How does a protein grip a helical surface where opposite charges lie among exposed hydrophobic side chains? Covering the greasy patches also strips water from the charges, which then need new partners. That is the problem this site on Gloeobacter ferredoxin poses for a nanobody.

The target sequence: MDGSQPAGSVQDQMWRCIDLCLSAHHMCLATAMHRIELGGEAADLAQVRLLLDCAELCQTHANLMSRQSEFHVRVSPLCAEACNRAATACEMLKDDPQAQACAKACRLASESCEKMTYAGSALGATA

The starting nanobody: DVQLQASGGGSVQAGGSLRLSCVASQNIDDFIAMGWYRQVPGSQRERVALILGDRTKIAGSVEGRFTISRDNAKNSIYLQMNNLKPEDSAVYYCRALDDDDYWGQGTQVTVSS

Structure prediction before any mutation:
């Protein structure tokens, strides 16, 4: 109960990654629509497409992890890359709170996906 | 430095109800997500419920019986547990996700048959 709070178990890290990917999925969808509403430079096709692609990969990755699919290890690095690029795209809208929140969600999801790539390789080796 | 204080556990007969509370030391709008997890001795921790922005997710094993909610003014989230079963007995933890993971101290729920 007390100071024995686990911080590093593989299962806890998997739940973190699932939840961060679900957050990034949501934020990317909301932010893609937000950019379209803003119009102009913000509604750039490549940026909107990137957010939609990232949202799809995040949901897929979360689903694979949730059912403990062996395929999650192969999707994890792709999800991490998409999240990094999405975060960069969102950070460019510096005075936009929606975009900044999306960037944070994507950065955290990317870091967690990278961690799951390594952990999943270790689990795959033992399984 | 984030602190989460979980409370509301206890002993109850099967079919009964309990409400867990988790109070955060800061505005809960600052977290990416908050949720409830439970752990039975000898098992891994499992997620029971999650608040993610304005959306919620409930584990299938407790769907229809448990509800998660929040009160931003009190920096709190709640887990309402109805129709409790002996298999719901566990230590329940609240968790907040941000740059780091923050965990509350567990609160024991014991359901007698």
């Amino acid at each position: 109960m007390d100071g024995s709070q686990p911080a590093g178990s593989v299962q806890d890290q998997m739940w973190r990654c699932i939840d961060l990917c679900l957050s990034a999925h949501h934020m990317c969808l909301a932010t893609a629509m937000h950019r379209i509403e803003l119009g102009g430079e913000a509604a750039d096709l490549a940026q909107v497409r990137l957010l939609l692609d990232c949202a799809e990969l995040c949901q897929t990755h979360a689903n694979l992890m949730s059912r403990q699919s062996e395929f999650h290890v192969r999707v994890s690095p792709l999800c991490a890359e998409a999240c990094n690029r999405a975060a960069t795209a969102c950070e460019m809208l510096k005075d936009d709170p929606q975009a900044q929140a999306c960037a944070k969600a994507c950065r955290l999801a990317s870091e967690s996906c990278e961690k799951m790539t390594y952990a999943g390789s270790a689990l795959g080796a033992t399984a | 430095d984030v602190q989460l204080q979980a409370s509301g556990g206890g002993s109850v007969q099967a079919g009964g109800s309990l409400r867990l509370s988790c109070v955060a030391s800061q505005n809960i709008d600052d977290f990416i997500a908050m949720g409830w997890y439970r752990q039975v001795p000898g098992s891994q921790r499992e997620r029971v419920a999650l608040i993610l922005g304005d959306r919620t997710k409930i584990a299938g094993s407790v769907e229809g019986r448990f509800t998660i909610s929040r009160d931003n003014a009190k920096n709190s989230i709640y887990l309402q547990m109805n129709n409790l079963k002996p298999e719901d007995s566990a230590v329940y933890y609240c968790r907040a996700l941000d740059d780091d993971d923050y965990w509350g101290q567990g609160t024991q729920v014991t359901v007698s048959s």

Every structure and binding change here comes from a computer model judging predicted interfaces, and none is measured. Numbering runs sequentially along each chain, without an antibody scheme. Ferredoxin residues are marked "target"; all others belong to the binder.

Initially, the framework meets target Asp12, Trp15 and Asp19. Among the binding loops, CDR1 reaches target Leu20 and Leu108, CDR2 covers target Leu22 and His26, and CDR3 gathers around target Arg16. Each mutant is made from, and compared with, the best design so far, the incumbent.

Q: What does p.Arg55Tyr + p.Lys57Tyr do in CDR2?

A: Computed binding goes up, and this mutant becomes the incumbent. Tyr55 rests against target His26 as arginine did. Tyr57 keeps lysine's contact with target Leu22 and adds a hydrogen bond to target His26. Rings may suit this patch better than flexible cations, though neither mutation is tested alone.

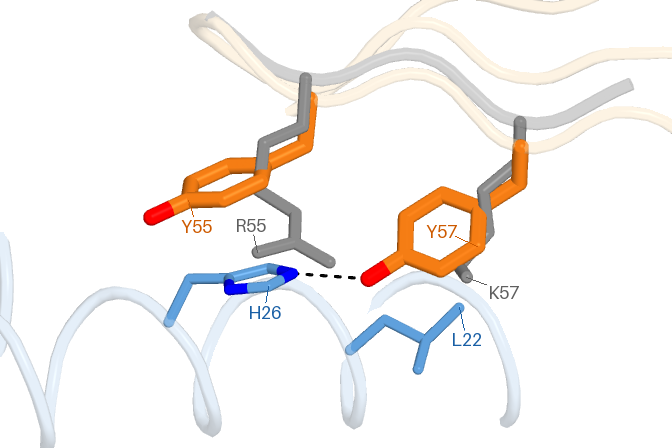
The mutations p.Arg55Tyr + p.Lys57Tyr beside target Leu22 and His26, with old side chains gray, new ones orange and target residues blue. In every panel, a dashed line is a polar contact in that particular model; some don't hold up in repeat predictions, and the text doesn't count them.

Q: How does p.Leu50Ser + p.Arg95Tyr fare?

A: The predicted effect is strongly negative. In the incumbent, Leu50 of CDR2 lies against target Asp19, while Arg95 of CDR3 hydrogen-bonds to the backbone of target Asp12 and leans on target Arg16. The mutant cannot be placed reliably, so losing that support is only a plausible explanation.

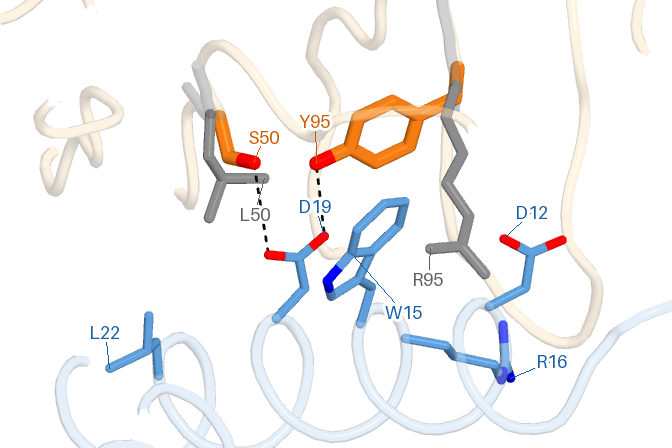
The sites of p.Leu50Ser + p.Arg95Tyr, with target Asp12, Arg16 and Asp19.

Q: What if CDR3 trades acids for aromatics, with p.Asp99Phe + p.Asp101Trp?

A: Computed binding goes down sharply. Asp99 had a backbone hydrogen bond to target Arg16, and Asp101 a salt bridge with it. No trustworthy arrangement emerges for the mutant, but tryptophan has no charge with which to replace that bridge.

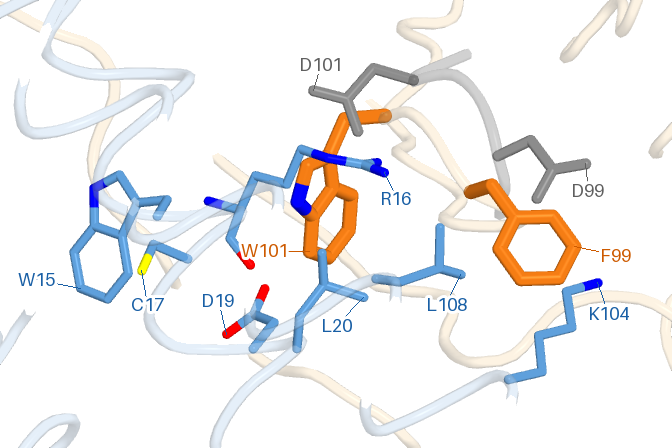
The mutant p.Asp99Phe + p.Asp101Trp laid onto the incumbent's pose, near target Arg16, Leu20 and Leu108.

Q: What follows from p.Leu50His + p.Asp98Gln?

A: A large negative effect is predicted. His50 only grazes target Asp19. Gln98, in CDR3, gives up aspartate's salt bridge with target Lys104 and backbone hydrogen bond to target Arg16, and merely brushes target Leu108. The nanobody shifts, so that target Asp19 pairs with Arg95 but loses its hydrogen bond from framework Tyr37.

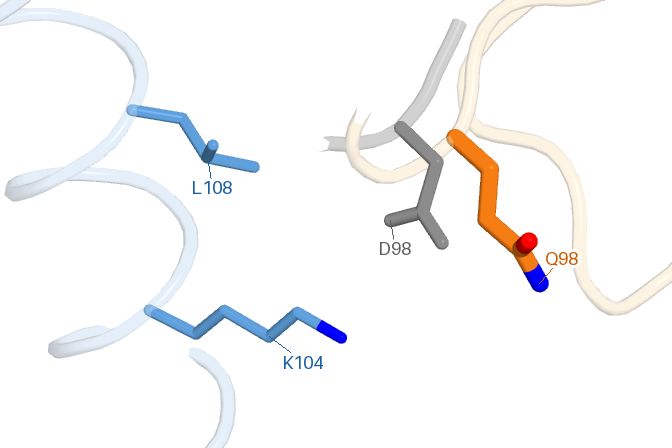
A close view of p.Asp98Gln with target Lys104 and Leu108.

Q: And p.Asp100Met + p.Asp101Glu, both in CDR3?

A: Computed binding falls a long way. Position 100 hardly meets target Arg16 before or after. Glu101 keeps the salt bridge to that arginine but no longer packs against it; Asp98 loses its backbone bond there, and framework Trp103 leaves target Asp12. The acid's length may matter as well as its charge.

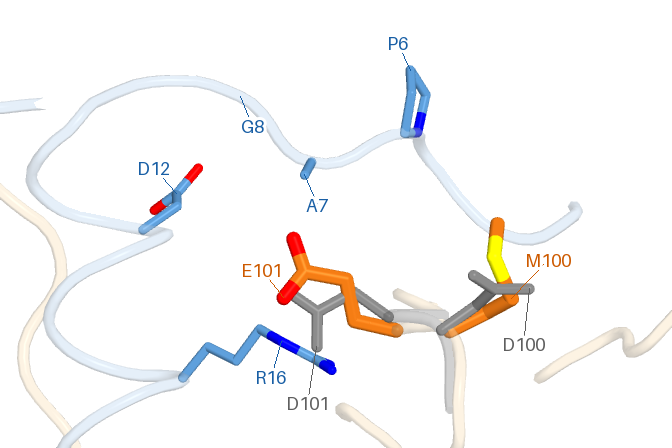
Target Asp12 and Arg16 shown with p.Asp100Met + p.Asp101Glu.

Q: Where does p.Leu50Val + p.Asp100Leu lead?

A: The predicted effect is about neutral, and the incumbent stays. Val50 still sits against target Asp19, and Leu100 remains at the fringe of target Arg16. Some framework contacts disappear, including Gln44 with target Gln11, yet a smaller hydrophobic residue at 50 seems tolerable.

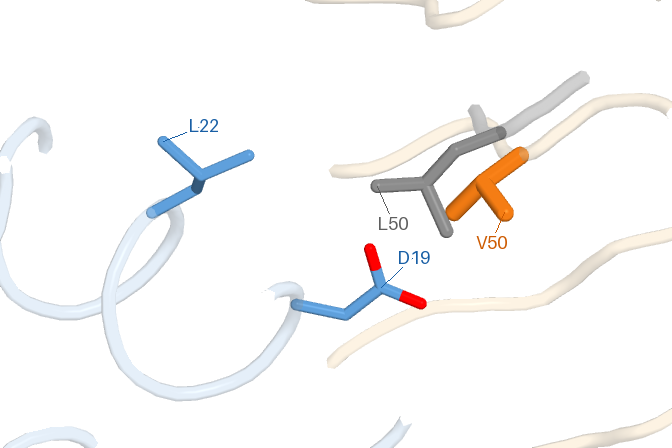
The mutation p.Leu50Val beside target Asp19 and Leu22.

Q: What happens with the neutral, polar pair p.Asp100Ser + p.Asp101Gln?

A: Computed binding drops steeply. The model finds no dependable placement, and glutamine cannot reproduce the salt bridge from Asp101 to target Arg16. Since the previous mutant sheds the charge at 100 without evident cost, position 101 is the likelier cause.

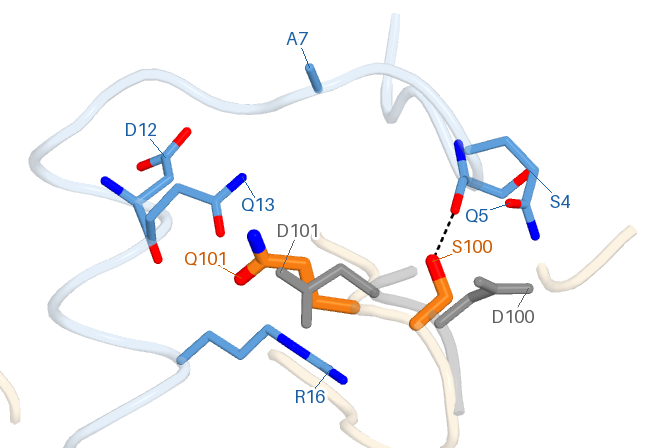
The positions of p.Asp100Ser + p.Asp101Gln, with target Asp12, Gln13 and Arg16.

Q: What comes of p.Ile32Val + p.Asp99Glu, in CDR1 and CDR3?

A: The predicted effect is positive, and both mutations are carried forward. Val32 retains target Leu20 and Leu108 and also reaches target Lys104, which gains a hydrogen bond from the backbone of Asp30. Glu99 exchanges a backbone bond to target Arg16 for packing against target Leu108. Together they may seat the loops better on that helix.

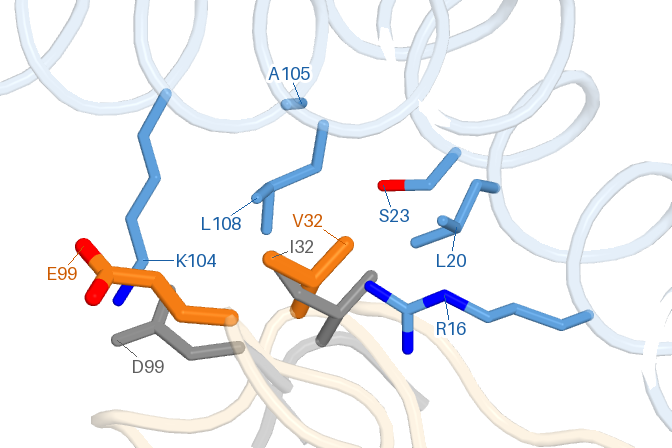
A view of p.Ile32Val + p.Asp99Glu among target Arg16, Leu20, Lys104 and Leu108.

Q: How does p.Tyr57Ile + p.Leu97Tyr + p.Glu99Val compare?

A: Computed binding goes down. Ile57 loses tyrosine's hydrogen bond to target His26 and scarcely reaches target Leu22. In CDR3, Tyr97 keeps leucine's contacts with target Arg16 and Leu20 and hydrogen-bonds to target Asp19, while Val99 leaves target Leu108 for a backbone bond to target Arg16. The new bonds apparently fail to repay the losses.

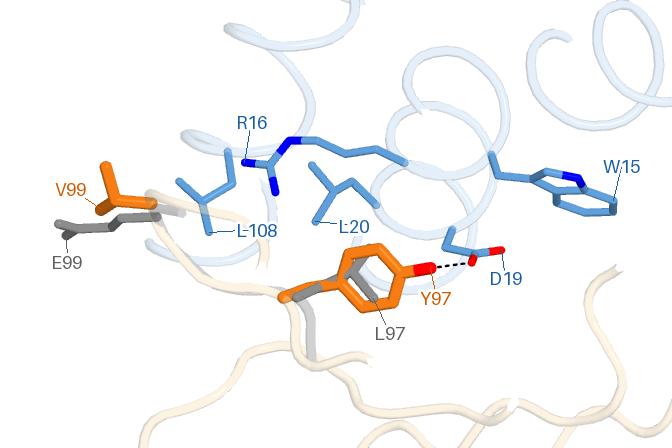
The mutations p.Leu97Tyr + p.Glu99Val with target Arg16, Asp19, Leu20 and Leu108.

Q: Suppose CDR2 takes p.Leu52Val + p.Gly53Asp + p.Tyr55Ala. What then?

A: Computed binding rises, giving a new incumbent. Val52 keeps target Ser23 and His26 but releases target Leu22, which Leu50 picks up. Ala55 still touches target His26, so a ring seems unnecessary there, and Asp53 just skims that histidine. The backbone of Val32 gains a hydrogen bond to target Ser23, while Tyr57 loses its bond to target His26. Smaller side chains may let the loops settle differently.

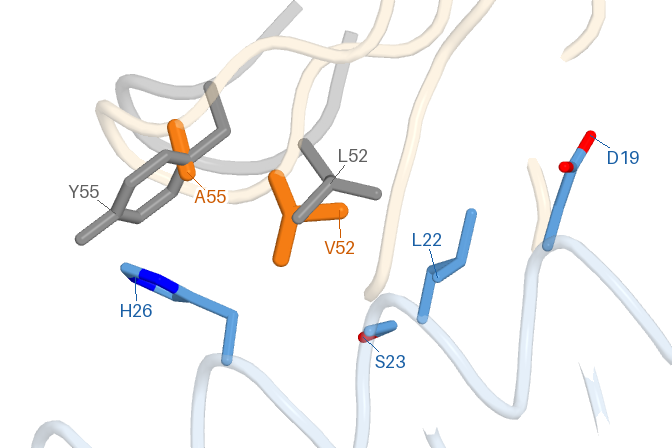
Target Leu22, Ser23 and His26 around p.Leu52Val + p.Tyr55Ala.

Q: What is the effect of p.Val52Tyr + p.Asp101Leu?

A: It is predicted to be strongly negative. Leucine cannot pair with the charge of target Arg16, and tyrosine might crowd the place valine occupies by target Ser23 and His26. Without a reliable model of this complex, both ideas remain inferences.

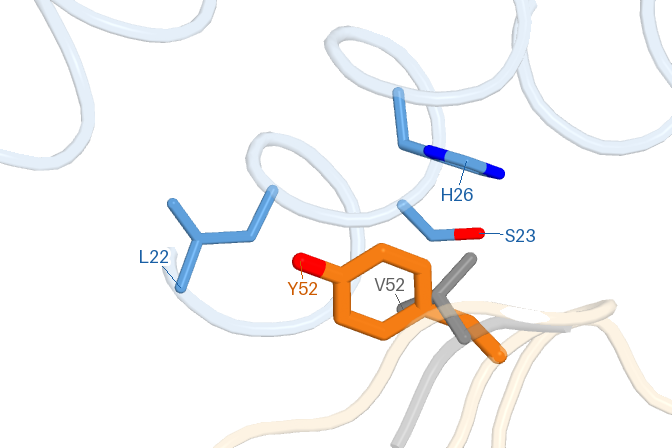
The mutation p.Val52Tyr near target Leu22, Ser23 and His26.

Q: What about p.Tyr57Ala + p.Arg95Phe?

A: Computed binding goes far down. Ala57 lets go of target Leu22. Phe95 lacks arginine's hydrogen bond to the backbone of target Asp12 and its packing against target Arg16, making only glancing contact with target Asp19. The nanobody moves and framework contacts are lost, suggesting that the damage spreads beyond the mutated sites.

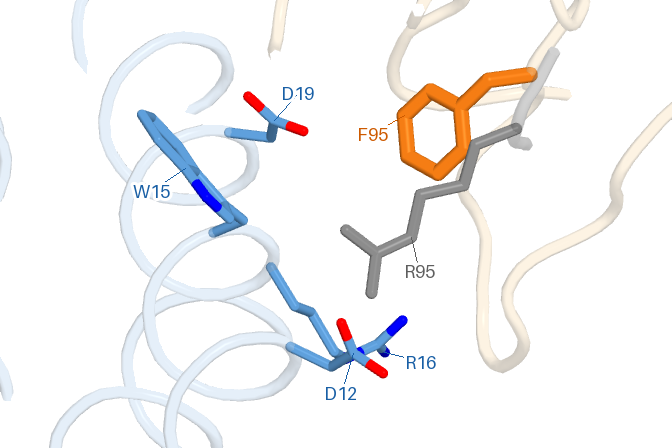
A close view of p.Arg95Phe with target Asp12, Arg16 and Asp19.

Q: How does the interface respond to p.Leu50Asn + p.Leu97Glu?

A: The predicted effect is large and negative. Asn50 hydrogen-bonds to target Asp19 but abandons target Leu22. Glu97 forms a salt bridge with target Arg16, yet leaves target Leu20 and lies close to the negative target Asp19. Repulsion and lost hydrophobic contact probably outweigh the new polar bonds.

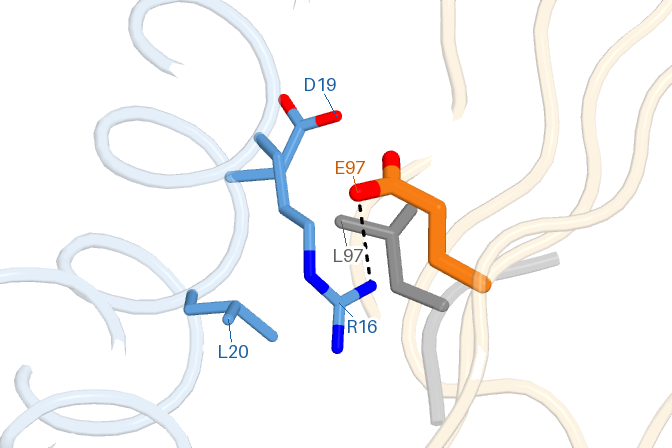
Target Arg16, Asp19 and Leu20 beside p.Leu97Glu.

Q: What does p.Val32Met + p.Arg95Glu bring?

A: It brings a steep fall in computed binding. Val32 had nestled against target Lys104, Ala105 and Leu108, where methionine may be too long. Glutamate reverses the charge at 95, near the acidic target Asp12. The mutant's placement is too uncertain to confirm either explanation.

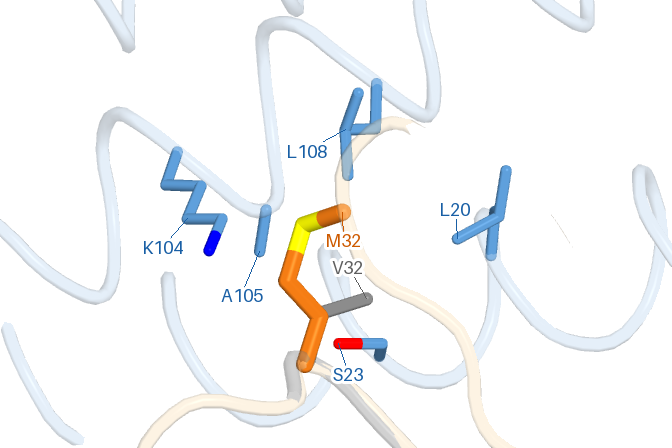
The mutation p.Val32Met, laid onto the incumbent's pose, with target Lys104, Ala105 and Leu108.

Q: Which way does p.Val32Ala + p.Tyr57His + p.Leu97Gly go?

A: Computed binding goes down heavily. The replaced side chains covered target Leu108, Leu22 and Leu20, respectively. Their smaller successors offer less hydrophobic surface, and glycine may loosen CDR3, but there is no credible pose from which to read new contacts.

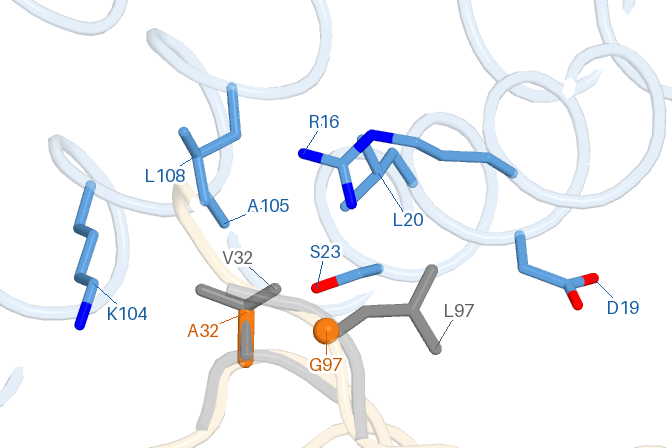
The mutations p.Val32Ala + p.Leu97Gly superimposed on the incumbent's pose, with target Arg16, Leu20 and Leu108.

Q: What happens when CDR3 carries p.Arg95Tyr + p.Leu97Ile?

A: The predicted effect is negative. Tyr95 loses the bond to the backbone of target Asp12 and only brushes target Arg16 and Asp19. Ile97 holds target Leu20 but not target Arg16, and the salt bridge from Asp98 to target Lys104 disappears. The loop's hold appears to slacken.

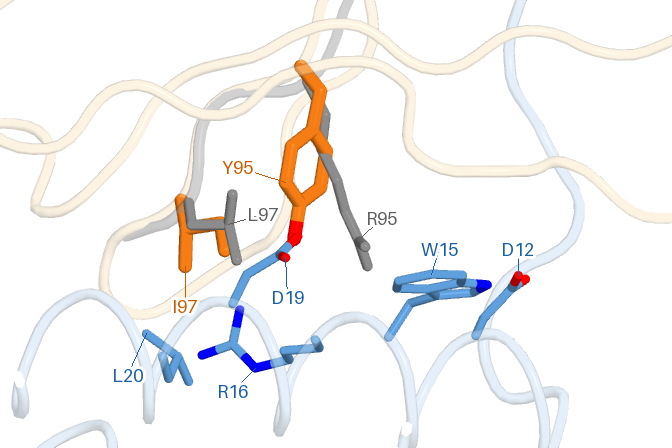
A view of p.Arg95Tyr + p.Leu97Ile with target Asp12, Arg16, Asp19 and Leu20.

Q: How does removing acids through p.Asp53Thr + p.Asp100Asn play out?

A: Computed binding is essentially unchanged, so neither mutation is kept. Thr53 turns a faint contact with target His26 into a hydrogen bond, while Asn100 stays marginal to target Arg16. An exposed hydrogen bond may earn little because water offers a similar one.

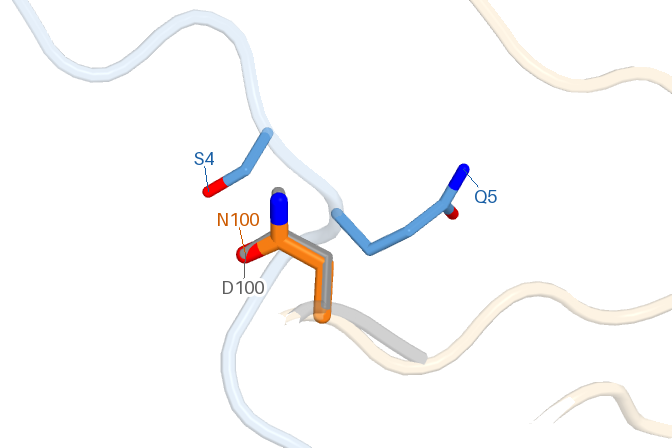
The mutation p.Asp100Asn with target Ser4 and Gln5.

Q: What results from p.Leu50Gln + p.Arg95Lys + p.Leu97Ile?

A: A strongly negative effect is predicted. Each new side chain engages target Asp19: Gln50 through hydrogen bonds, Lys95 through a salt bridge and Ile97 through packing. Meanwhile, positions 95 and 97 release target Arg16, and position 95 and Trp103 lose target Asp12. Extra contact with one acid seems a poor exchange for that broader network.

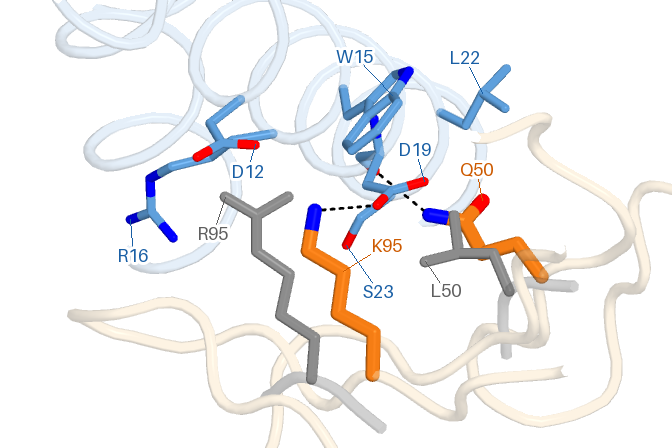
Target Asp12, Arg16, Asp19 and Leu22 around p.Leu50Gln + p.Arg95Lys.

The best design overall is the incumbent carrying p.Ile32Val + p.Leu52Val + p.Gly53Asp + p.Arg55Ala + p.Lys57Tyr + p.Asp99Glu relative to the start. Its computed binding is far above the starting nanobody's, and its interface is predicted with confidence.

Its sequence: DVQLQASGGGSVQAGGSLRLSCVASQNIDDFVAMGWYRQVPGSQRERVALIVDDATYIAGSVEGRFTISRDNAKNSIYLQMNNLKPEDSAVYYCRALDEDDYWGQGTQVTVSS

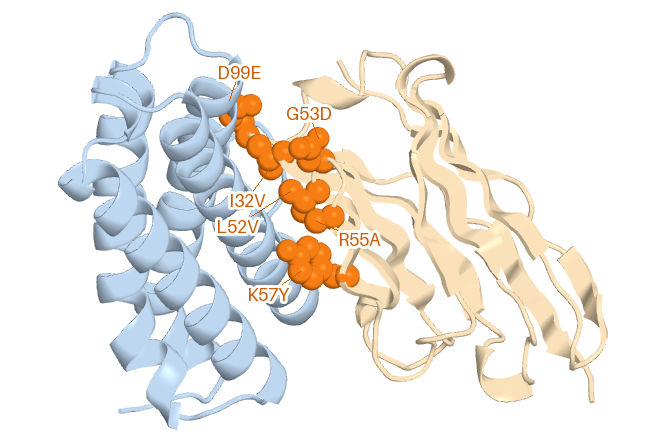
The whole final complex, with the target pale blue, the binder pale orange and side chains that differ from the start as orange spheres.

So what does this target want? The predictions favor a closely fitted CDR3 around target Arg16: aspartate at 101 for the salt bridge, arginine at 95 to reach the backbone of target Asp12, leucine at 97 to span target Arg16 and Leu20, and aspartate at 98 to pair with target Lys104. The framework, never mutated here, adds Tyr37 and Arg47 against target Trp15 and Asp19, and Arg45 against target Asp12.

Around that core, they favor modest hydrophobic side chains: valine at 32 and 52, and leucine or valine at 50, with tyrosine at 57 over target Leu22. Alanine suffices at 55, glutamate is accommodated at 99, and positions 53 and 100 appear permissive.

They disfavor polar replacements at 50, an acid at 97 beside target Asp19, and replacing Arg95 or Asp101, even with the same charge. Because the mutations always come in groups, each preference is an inference, but together they suggest that a new hydrogen bond or salt bridge seldom pays when it displaces existing packing.